A protein surface that mixes exposed leucines with acids, bases and amides poses a double problem: a binder must cover the hydrocarbon without stranding the polar groups beside it. A PqqD family protein from Paenibacillus presented such a surface, on its helices and a neighboring strand and loops, and the binder was a nanobody. All structures and binding effects described here were computed, and would need experiments to confirm them.

The target's sequence was: MLSNVVYSKNISWTLLSDSMFVFDEITNKMYLFKGLSRDFWLLIQNNSNISDVIKKLAETNNVEYTFMENKVVQITNKLVKKNLLIWS

The starting nanobody's sequence was: QVQLQESGGGLVQAGGSLRLSCAASGGTSGINLMAWFRQAPGKAREFAAGISVGSGSTDYEDSVKGRFTISRDNAKNTMYLQMNSLKPEDTAVYYCAANKIKHLLALSRERLYWYWGKGTQVTVSS

Folding the sequences together gives this model.
């Protein structure tokens, strides 16, 4: 079972105000990330281990680990399915 | 793992100056943003000043603009906060923070800072 993720190739992003625009240079699709998805995307640069990022997000949002784990696992699975993240 | 150590806090009279230091050690390659946050008694922690390691761009909370100056010595992996014209409302615990997030221009987003010091107390008496 993989527990780490990295960004897919040919993905660029920029943060404008509170919204993050993620662009897939292969498919020419653009995605808008806000809130938790934005913070998750950015924080994996500090640590690619999902469990560690879940701990950080739970702490900063004052919620239980298992509550944040449920949210982050759903986000991760969606982003991997869209080929924006890769299990590593 | 990155470790951040603040120093330079203390007691100072209003109108005085202090210089805070934050030394970074342990796996500092890739640190992209550094900042000072402060927490006054009974209040939420708030952004005071930040600096981009690469570009040198800085940002300040409005209440400290013109009085505080953030800088960084890249050779020493040390960030500084020069605090002039101190006021009693500047009394707080000052925390050094850092992250390794590339392509982030916003310096004030507390939730994106991964590494934190233990803080140093600054007390400004009237």

Numbering runs sequentially along each chain and follows no antibody scheme. Every substitution fell in the nanobody's third hypervariable loop, CDR3. Each mutant was made from, and compared with, the best design so far, called the template.

The first mutant changed Ile101 to Asn, Arg111 to Ile and Tyr113 to Phe. Ile101 had rested on the target's Leu42 and Gln45, and the Tyr113 backbone had hydrogen-bonded to Lys56. Arg111 had paired with the target's Asp39 and lain against Thr60, close to the like-charged Arg38. The predicted grip loosened, and no reliable pose emerged. A polar amide against leucine and a lost salt bridge were both plausible costs.

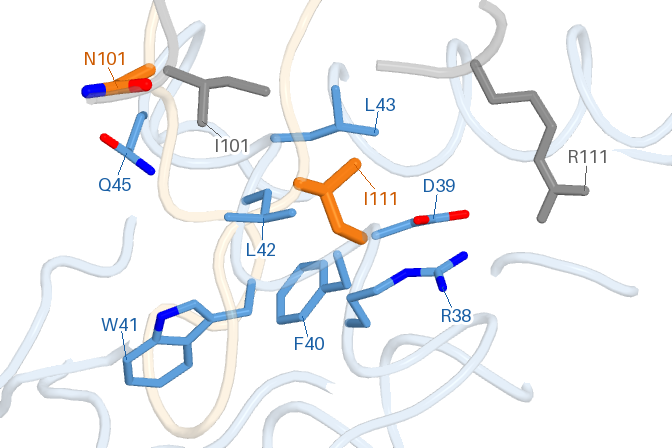
Arg111 to Ile and Ile101 to Asn are laid onto the template's pose near the target's Asp39, Leu42 and Gln45, with old side chains gray, new ones orange and target residues blue. Throughout, dashed lines are the polar contacts of just the one model drawn; the text counts only contacts that most of the models share.

The second mutant changed Arg111 to Glu and Arg109 to Lys. Like Arg111, Arg109 had sat near the target's Arg38, forming a salt bridge with Asp18 and a hydrogen bond to the Ser17 backbone. The substitutions reduced predicted affinity. The binder's position became uncertain, perhaps because glutamate would face the target's Asp39 with a charge of the same sign.

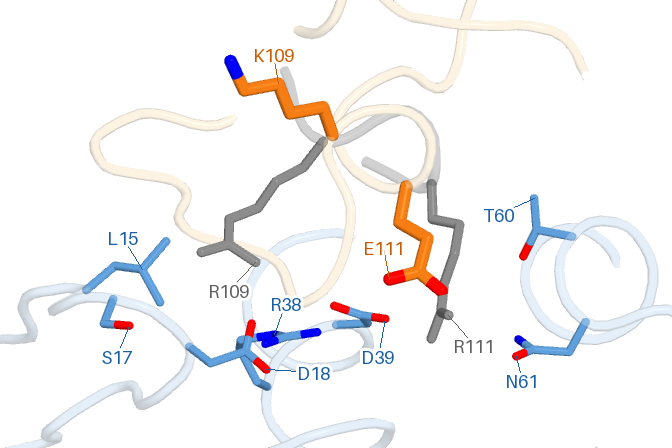
Arg111 to Glu and Arg109 to Lys are laid onto the template's pose near the target's Ser17, Asp18, Arg38 and Asp39.

Lys100 to Ile was next paired with Ile101 to Met. The Lys100 backbone had hydrogen-bonded to the target's Asn46, beside the Ile101 contact with Leu42 and Gln45. With these installed, the nanobody was predicted to be an inferior binder, and it had no dependable pose. Flexible methionine may have fitted less snugly than isoleucine, or branching at 100 may have disturbed the backbone.

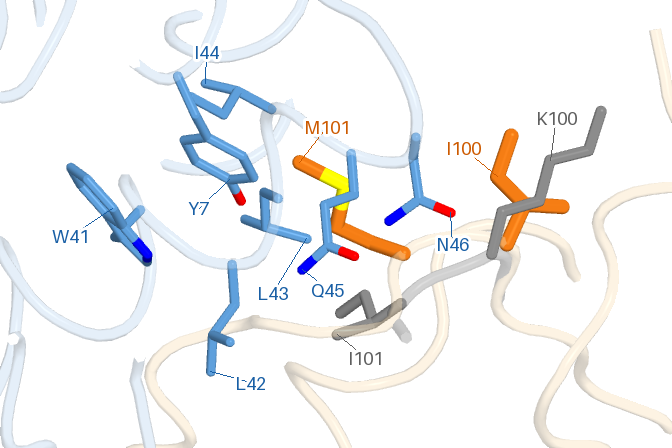
Ile101 to Met and Lys100 to Ile are laid onto the template's pose near the target's Leu42, Gln45 and Asn46.

Asn99 to Thr was tried alone, at a residue that had only grazed the target's Asn46. Its computed effect on binding was unfavorable. No trustworthy pose resulted, and so faint an original contact offered no explanation. The template was unchanged.

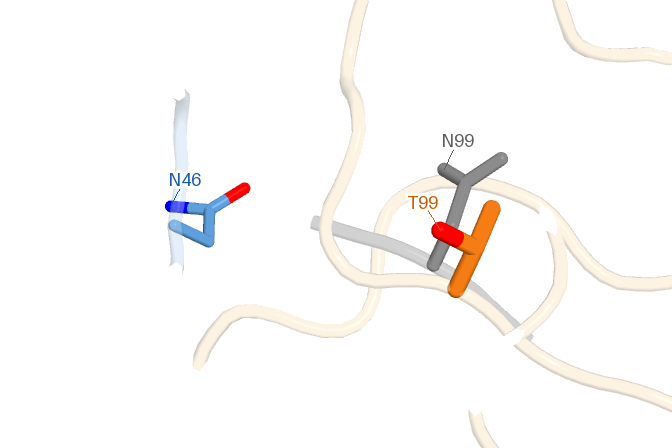
Asn99 to Thr is shown beside the target's Asn46.

Another mutant combined His103 to Ser, Leu104 to Tyr and Arg109 to Ser. His103 had brushed the target's Trp13 and Leu104 its Leu15, while Arg109 had engaged Ser17 and Asp18. Predicted binding improved, and this became the template. Ser103 just reached the target's Leu15, and neither Tyr104 nor Ser109 made a lasting contact. Elsewhere, the binder's Leu105 settled on Leu15 and Arg111 packed against Asp39. This new packing may have outweighed the lost salt bridge, though no single substitution could be credited.

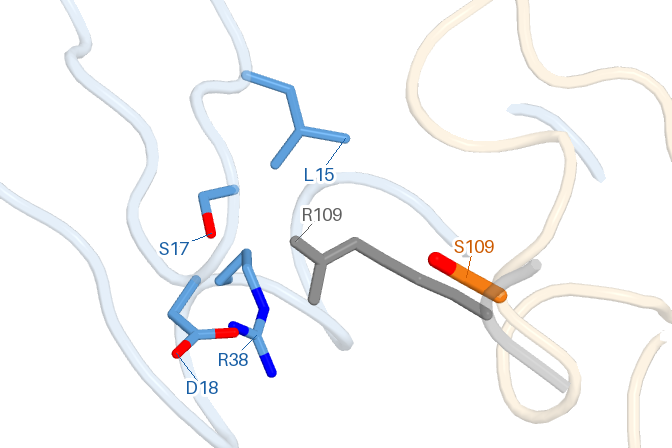
Arg109 to Ser is shown with the target's Leu15, Ser17, Asp18 and Arg38.

The binder was then altered by Leu105 to Val, Ala106 to Ile and Leu112 to Pro. Leu105 had packed on the target's Leu15, which Ala106 skimmed. Leu112 had covered Asp39, Leu42 and Leu43 and made a backbone hydrogen bond to Asn46. The modelled grip loosened greatly, leaving no credible pose. Proline was the chief suspect, since it constrains the backbone and lacks leucine's reach.

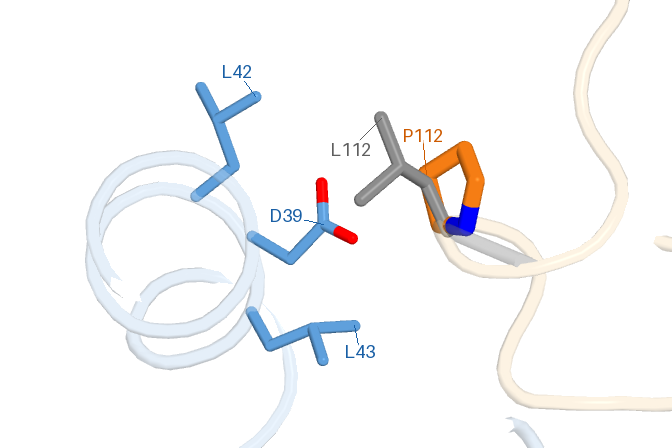
Leu112 to Pro is laid onto the template's pose against the target's Asp39, Leu42 and Leu43.

Lys100 to Thr was combined with Tyr113 to Phe. Both old residues had made backbone hydrogen bonds, to the target's Asn46 and Lys56 respectively, and Lys100 had also packed on Asn46. The pair sharply reduced predicted affinity, and the complex could not be modelled reliably. Backbone bonds can in principle survive such changes, so the side chains may have helped to shape the loop.

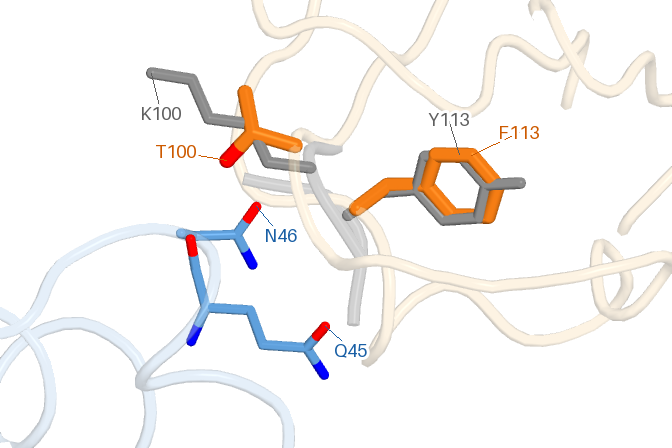
Lys100 to Thr and Tyr113 to Phe are laid onto the template's pose, with the target's Gln45 and Asn46 drawn.

Asn99 to Leu, Ser103 to Val and Arg111 to Trp came together. The first two positions had lightly touched the target's Asn46 and Leu15, and Arg111 had packed and paired with Asp39. With all three installed, the nanobody was expected to be a far inferior binder. No firm pose was found. Each change replaced a polar group with a hydrophobic one, and a bulky, uncharged indole probably suited the acid's surroundings poorly.

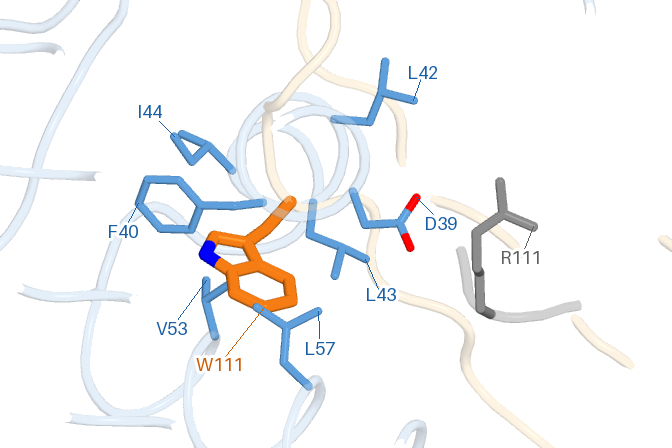
Arg111 to Trp is laid onto the template's pose near the target's Asp39, Leu42 and Leu43.

Ser109 to Arg was joined with Arg111 to Lys. Ser109 had lacked a stable partner, while Arg111 had bound the target's Asp39 near Arg38. The computed effect was favorable, and the mutant became the template. Arg109 packed on the target's Leu15 and regained its bond to the Ser17 backbone, although it again lay near Arg38. Lys111 left Asp39 and Arg38, resting on Thr60 and hydrogen-bonding to Asn61. Arginine at 109 may have been easier to accommodate once only one of the two cations lay near Arg38.

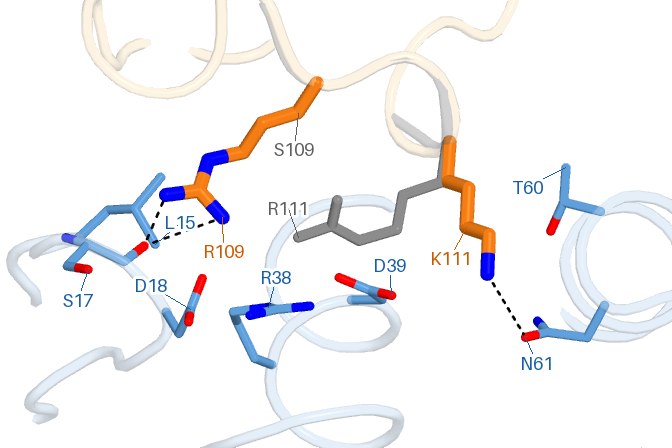
Arg111 to Lys and Ser109 to Arg are shown with the target's Leu15, Ser17, Arg38, Asp39, Thr60 and Asn61.

Leu105 to Gly removed a side chain that had packed on the target's Leu15. Modelled binding improved, and the substitution was kept. Gly105 made only glancing contact, while Arg109 gave up its own packing on Leu15 and formed a salt bridge with the target's Asp18. The extra room or flexibility probably let the arginine reach the acid.

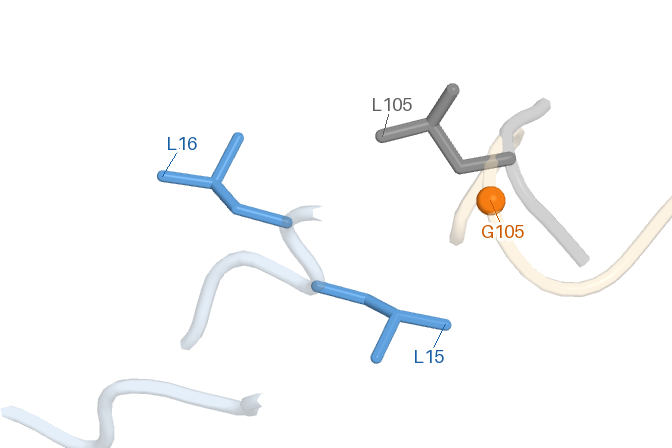
Leu105 to Gly is shown beside the target's Leu15 and Leu16.

The binder was next altered by Lys100 to Asn and Tyr115 to Phe. Lys100 had bonded to and packed on the target's Asn46, which Tyr115 had merely brushed. The predicted grip loosened markedly. Asn100 kept both interactions and Phe115 lost only a marginal one, so the contacts did not account for the size of the loss.

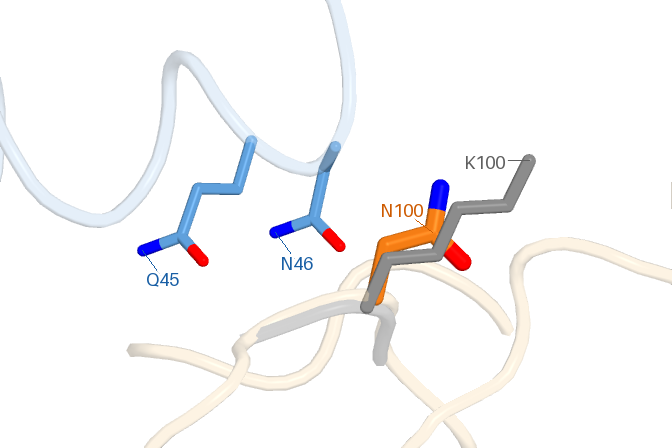
Lys100 to Asn is shown with the target's Gln45 and Asn46.

Gly105 to Ser accompanied Arg109 to His. The glycine had grazed the target's Leu15, and the arginine had held Ser17 and Asp18. These substitutions greatly reduced computed affinity. Ser105 packed on Leu15 and hydrogen-bonded to its backbone, but His109, shorter and mostly neutral, scarcely reached Ser17 and lost Asp18. In this template the new contacts apparently could not make up for the loss of the arginine's bonds or the glycine's freedom.

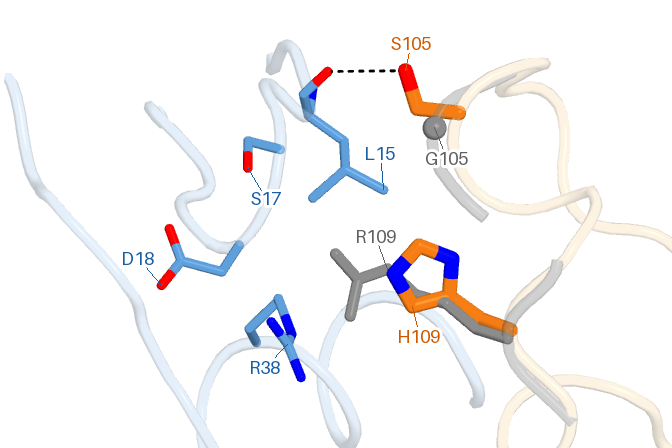
Arg109 to His and Gly105 to Ser are shown with the target's Leu15, Ser17, Asp18 and Arg38.

Asn99 to Thr returned, now with Ser108 to Gly. Asn99 had still only skimmed the target's Asn46, and Ser108 had made no persistent contact. With both installed, the nanobody was predicted to be a superior binder, and it became the template. Thr99 hydrogen-bonded to Asn46, Gly108 stayed clear of the target, and Ile101 extended its packing to the target's Leu43. Since Thr99 alone had fared worse in the starting design, any benefit from it seemed to depend on Gly108 or on the substitutions retained in between.

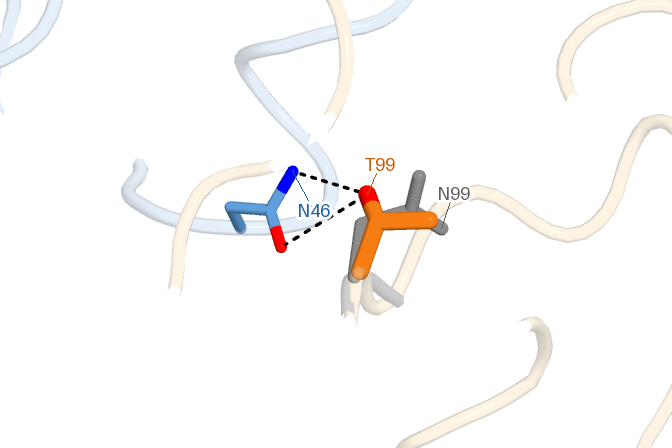
Asn99 to Thr is shown next to the target's Asn46.

A further mutant carried Ile101 to Leu, Ser103 to Met and Ala106 to Val. Ile101 had covered the target's Leu42, Leu43 and Gln45, and Ser103 had come to pack on Leu15, with Ala106 at its edge. The computed effect was strongly unfavorable, and no convincing pose remained. Altered branching at 101 or crowding near Leu15 could each have been responsible.

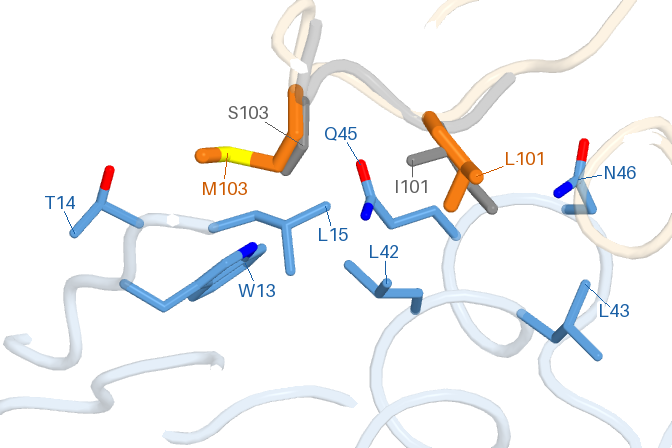
Ile101 to Leu and Ser103 to Met are shown with the target's Trp13, Leu15, Leu42, Leu43 and Gln45.

Trp114 to Arg replaced a ring that had lain against the target's Leu43, Asn46, Asn47, Asp52, Val53 and Lys56. Predicted binding worsened severely, and the binder could not be placed with confidence. Although Asp52 offered an opposite charge, arginine presumably could not reproduce the indole's broad cover of Leu43 and Val53, and it would have brought a cation near Lys56.

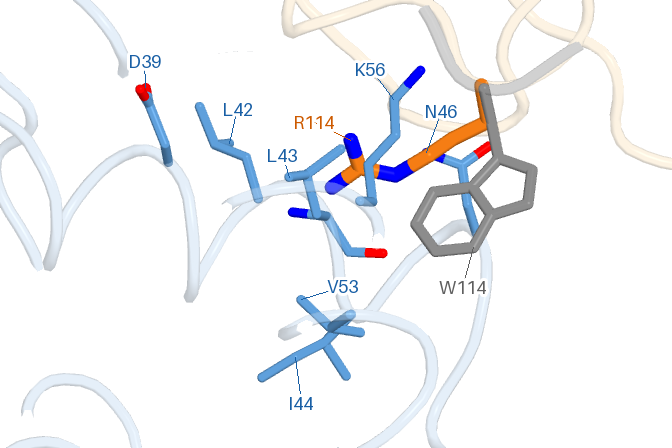
Trp114 to Arg is laid onto the template's pose near the target's Leu43, Asn46, Val53 and Lys56.

The binder was also altered by Lys111 to Thr and Leu112 to Ile. Lys111 had reached the target's Thr60 and Asn61, and Leu112 had packed on Asp39, Leu42 and Leu43. The expected grip loosened greatly, with no well-defined pose. Threonine was probably too short to reach Asn61, and both new residues branch next to the backbone, which may have strained the loop.

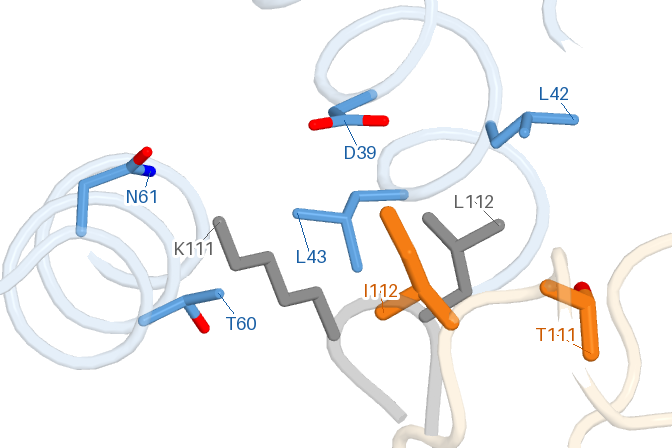
Leu112 to Ile and Lys111 to Thr are shown with the target's Asp39, Leu42, Leu43, Thr60 and Asn61.

The best design was therefore the template that had acquired Thr99 and Gly108, and that also retained Ser103, Tyr104, Gly105 and Lys111, with Arg109 restored. It was predicted to bind far better than the starting nanobody, through a confidently modelled interface.

Its sequence was: QVQLQESGGGLVQAGGSLRLSCAASGGTSGINLMAWFRQAPGKAREFAAGISVGSGSTDYEDSVKGRFTISRDNAKNTMYLQMNSLKPEDTAVYYCAATKIKSYGALGREKLYWYWGKGTQVTVSS

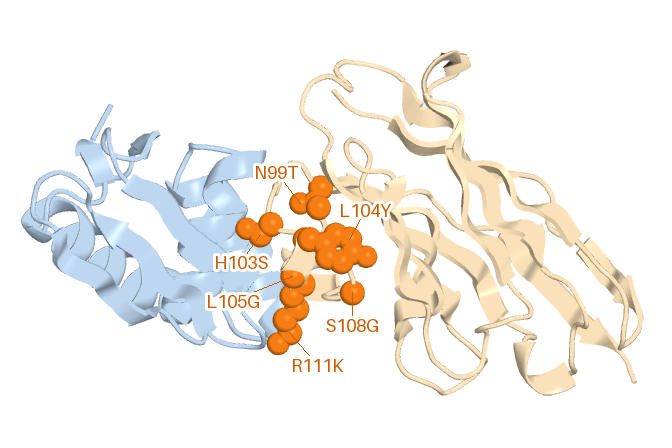
The whole final complex is shown with the target pale blue, the binder pale orange and the side chains that differ from the start as orange spheres.

The predictions favored a hydrophobic core of Ile101, Leu112 and Trp114 over the target's Leu42, Leu43 and Val53. Every mutant that altered this core fared worse, even with an isomeric side chain, although only Trp114 was tested alone. Backbone hydrogen bonds from the binder's Lys100, Lys102 and Tyr113 to the target's Asn46, Gln45 and Lys56 framed the core, and no mutant replacing Lys100 or Tyr113 was favored.

At the rim, the predictions preferred long, basic side chains: Arg109 toward the target's Ser17 and Asp18, and Lys111 toward Thr60 and Asn61, away from Arg38. They also favored small residues at 103 and 105 beside the target's Leu15 and, in the final loop with Gly108, a threonine at 99 bonding to Asn46. They counted against mutants with an acidic, hydrophobic or short residue at 111, added bulk at 106, proline at 112 or arginine in place of Trp114, with the caution that most of these changes were tested alongside others.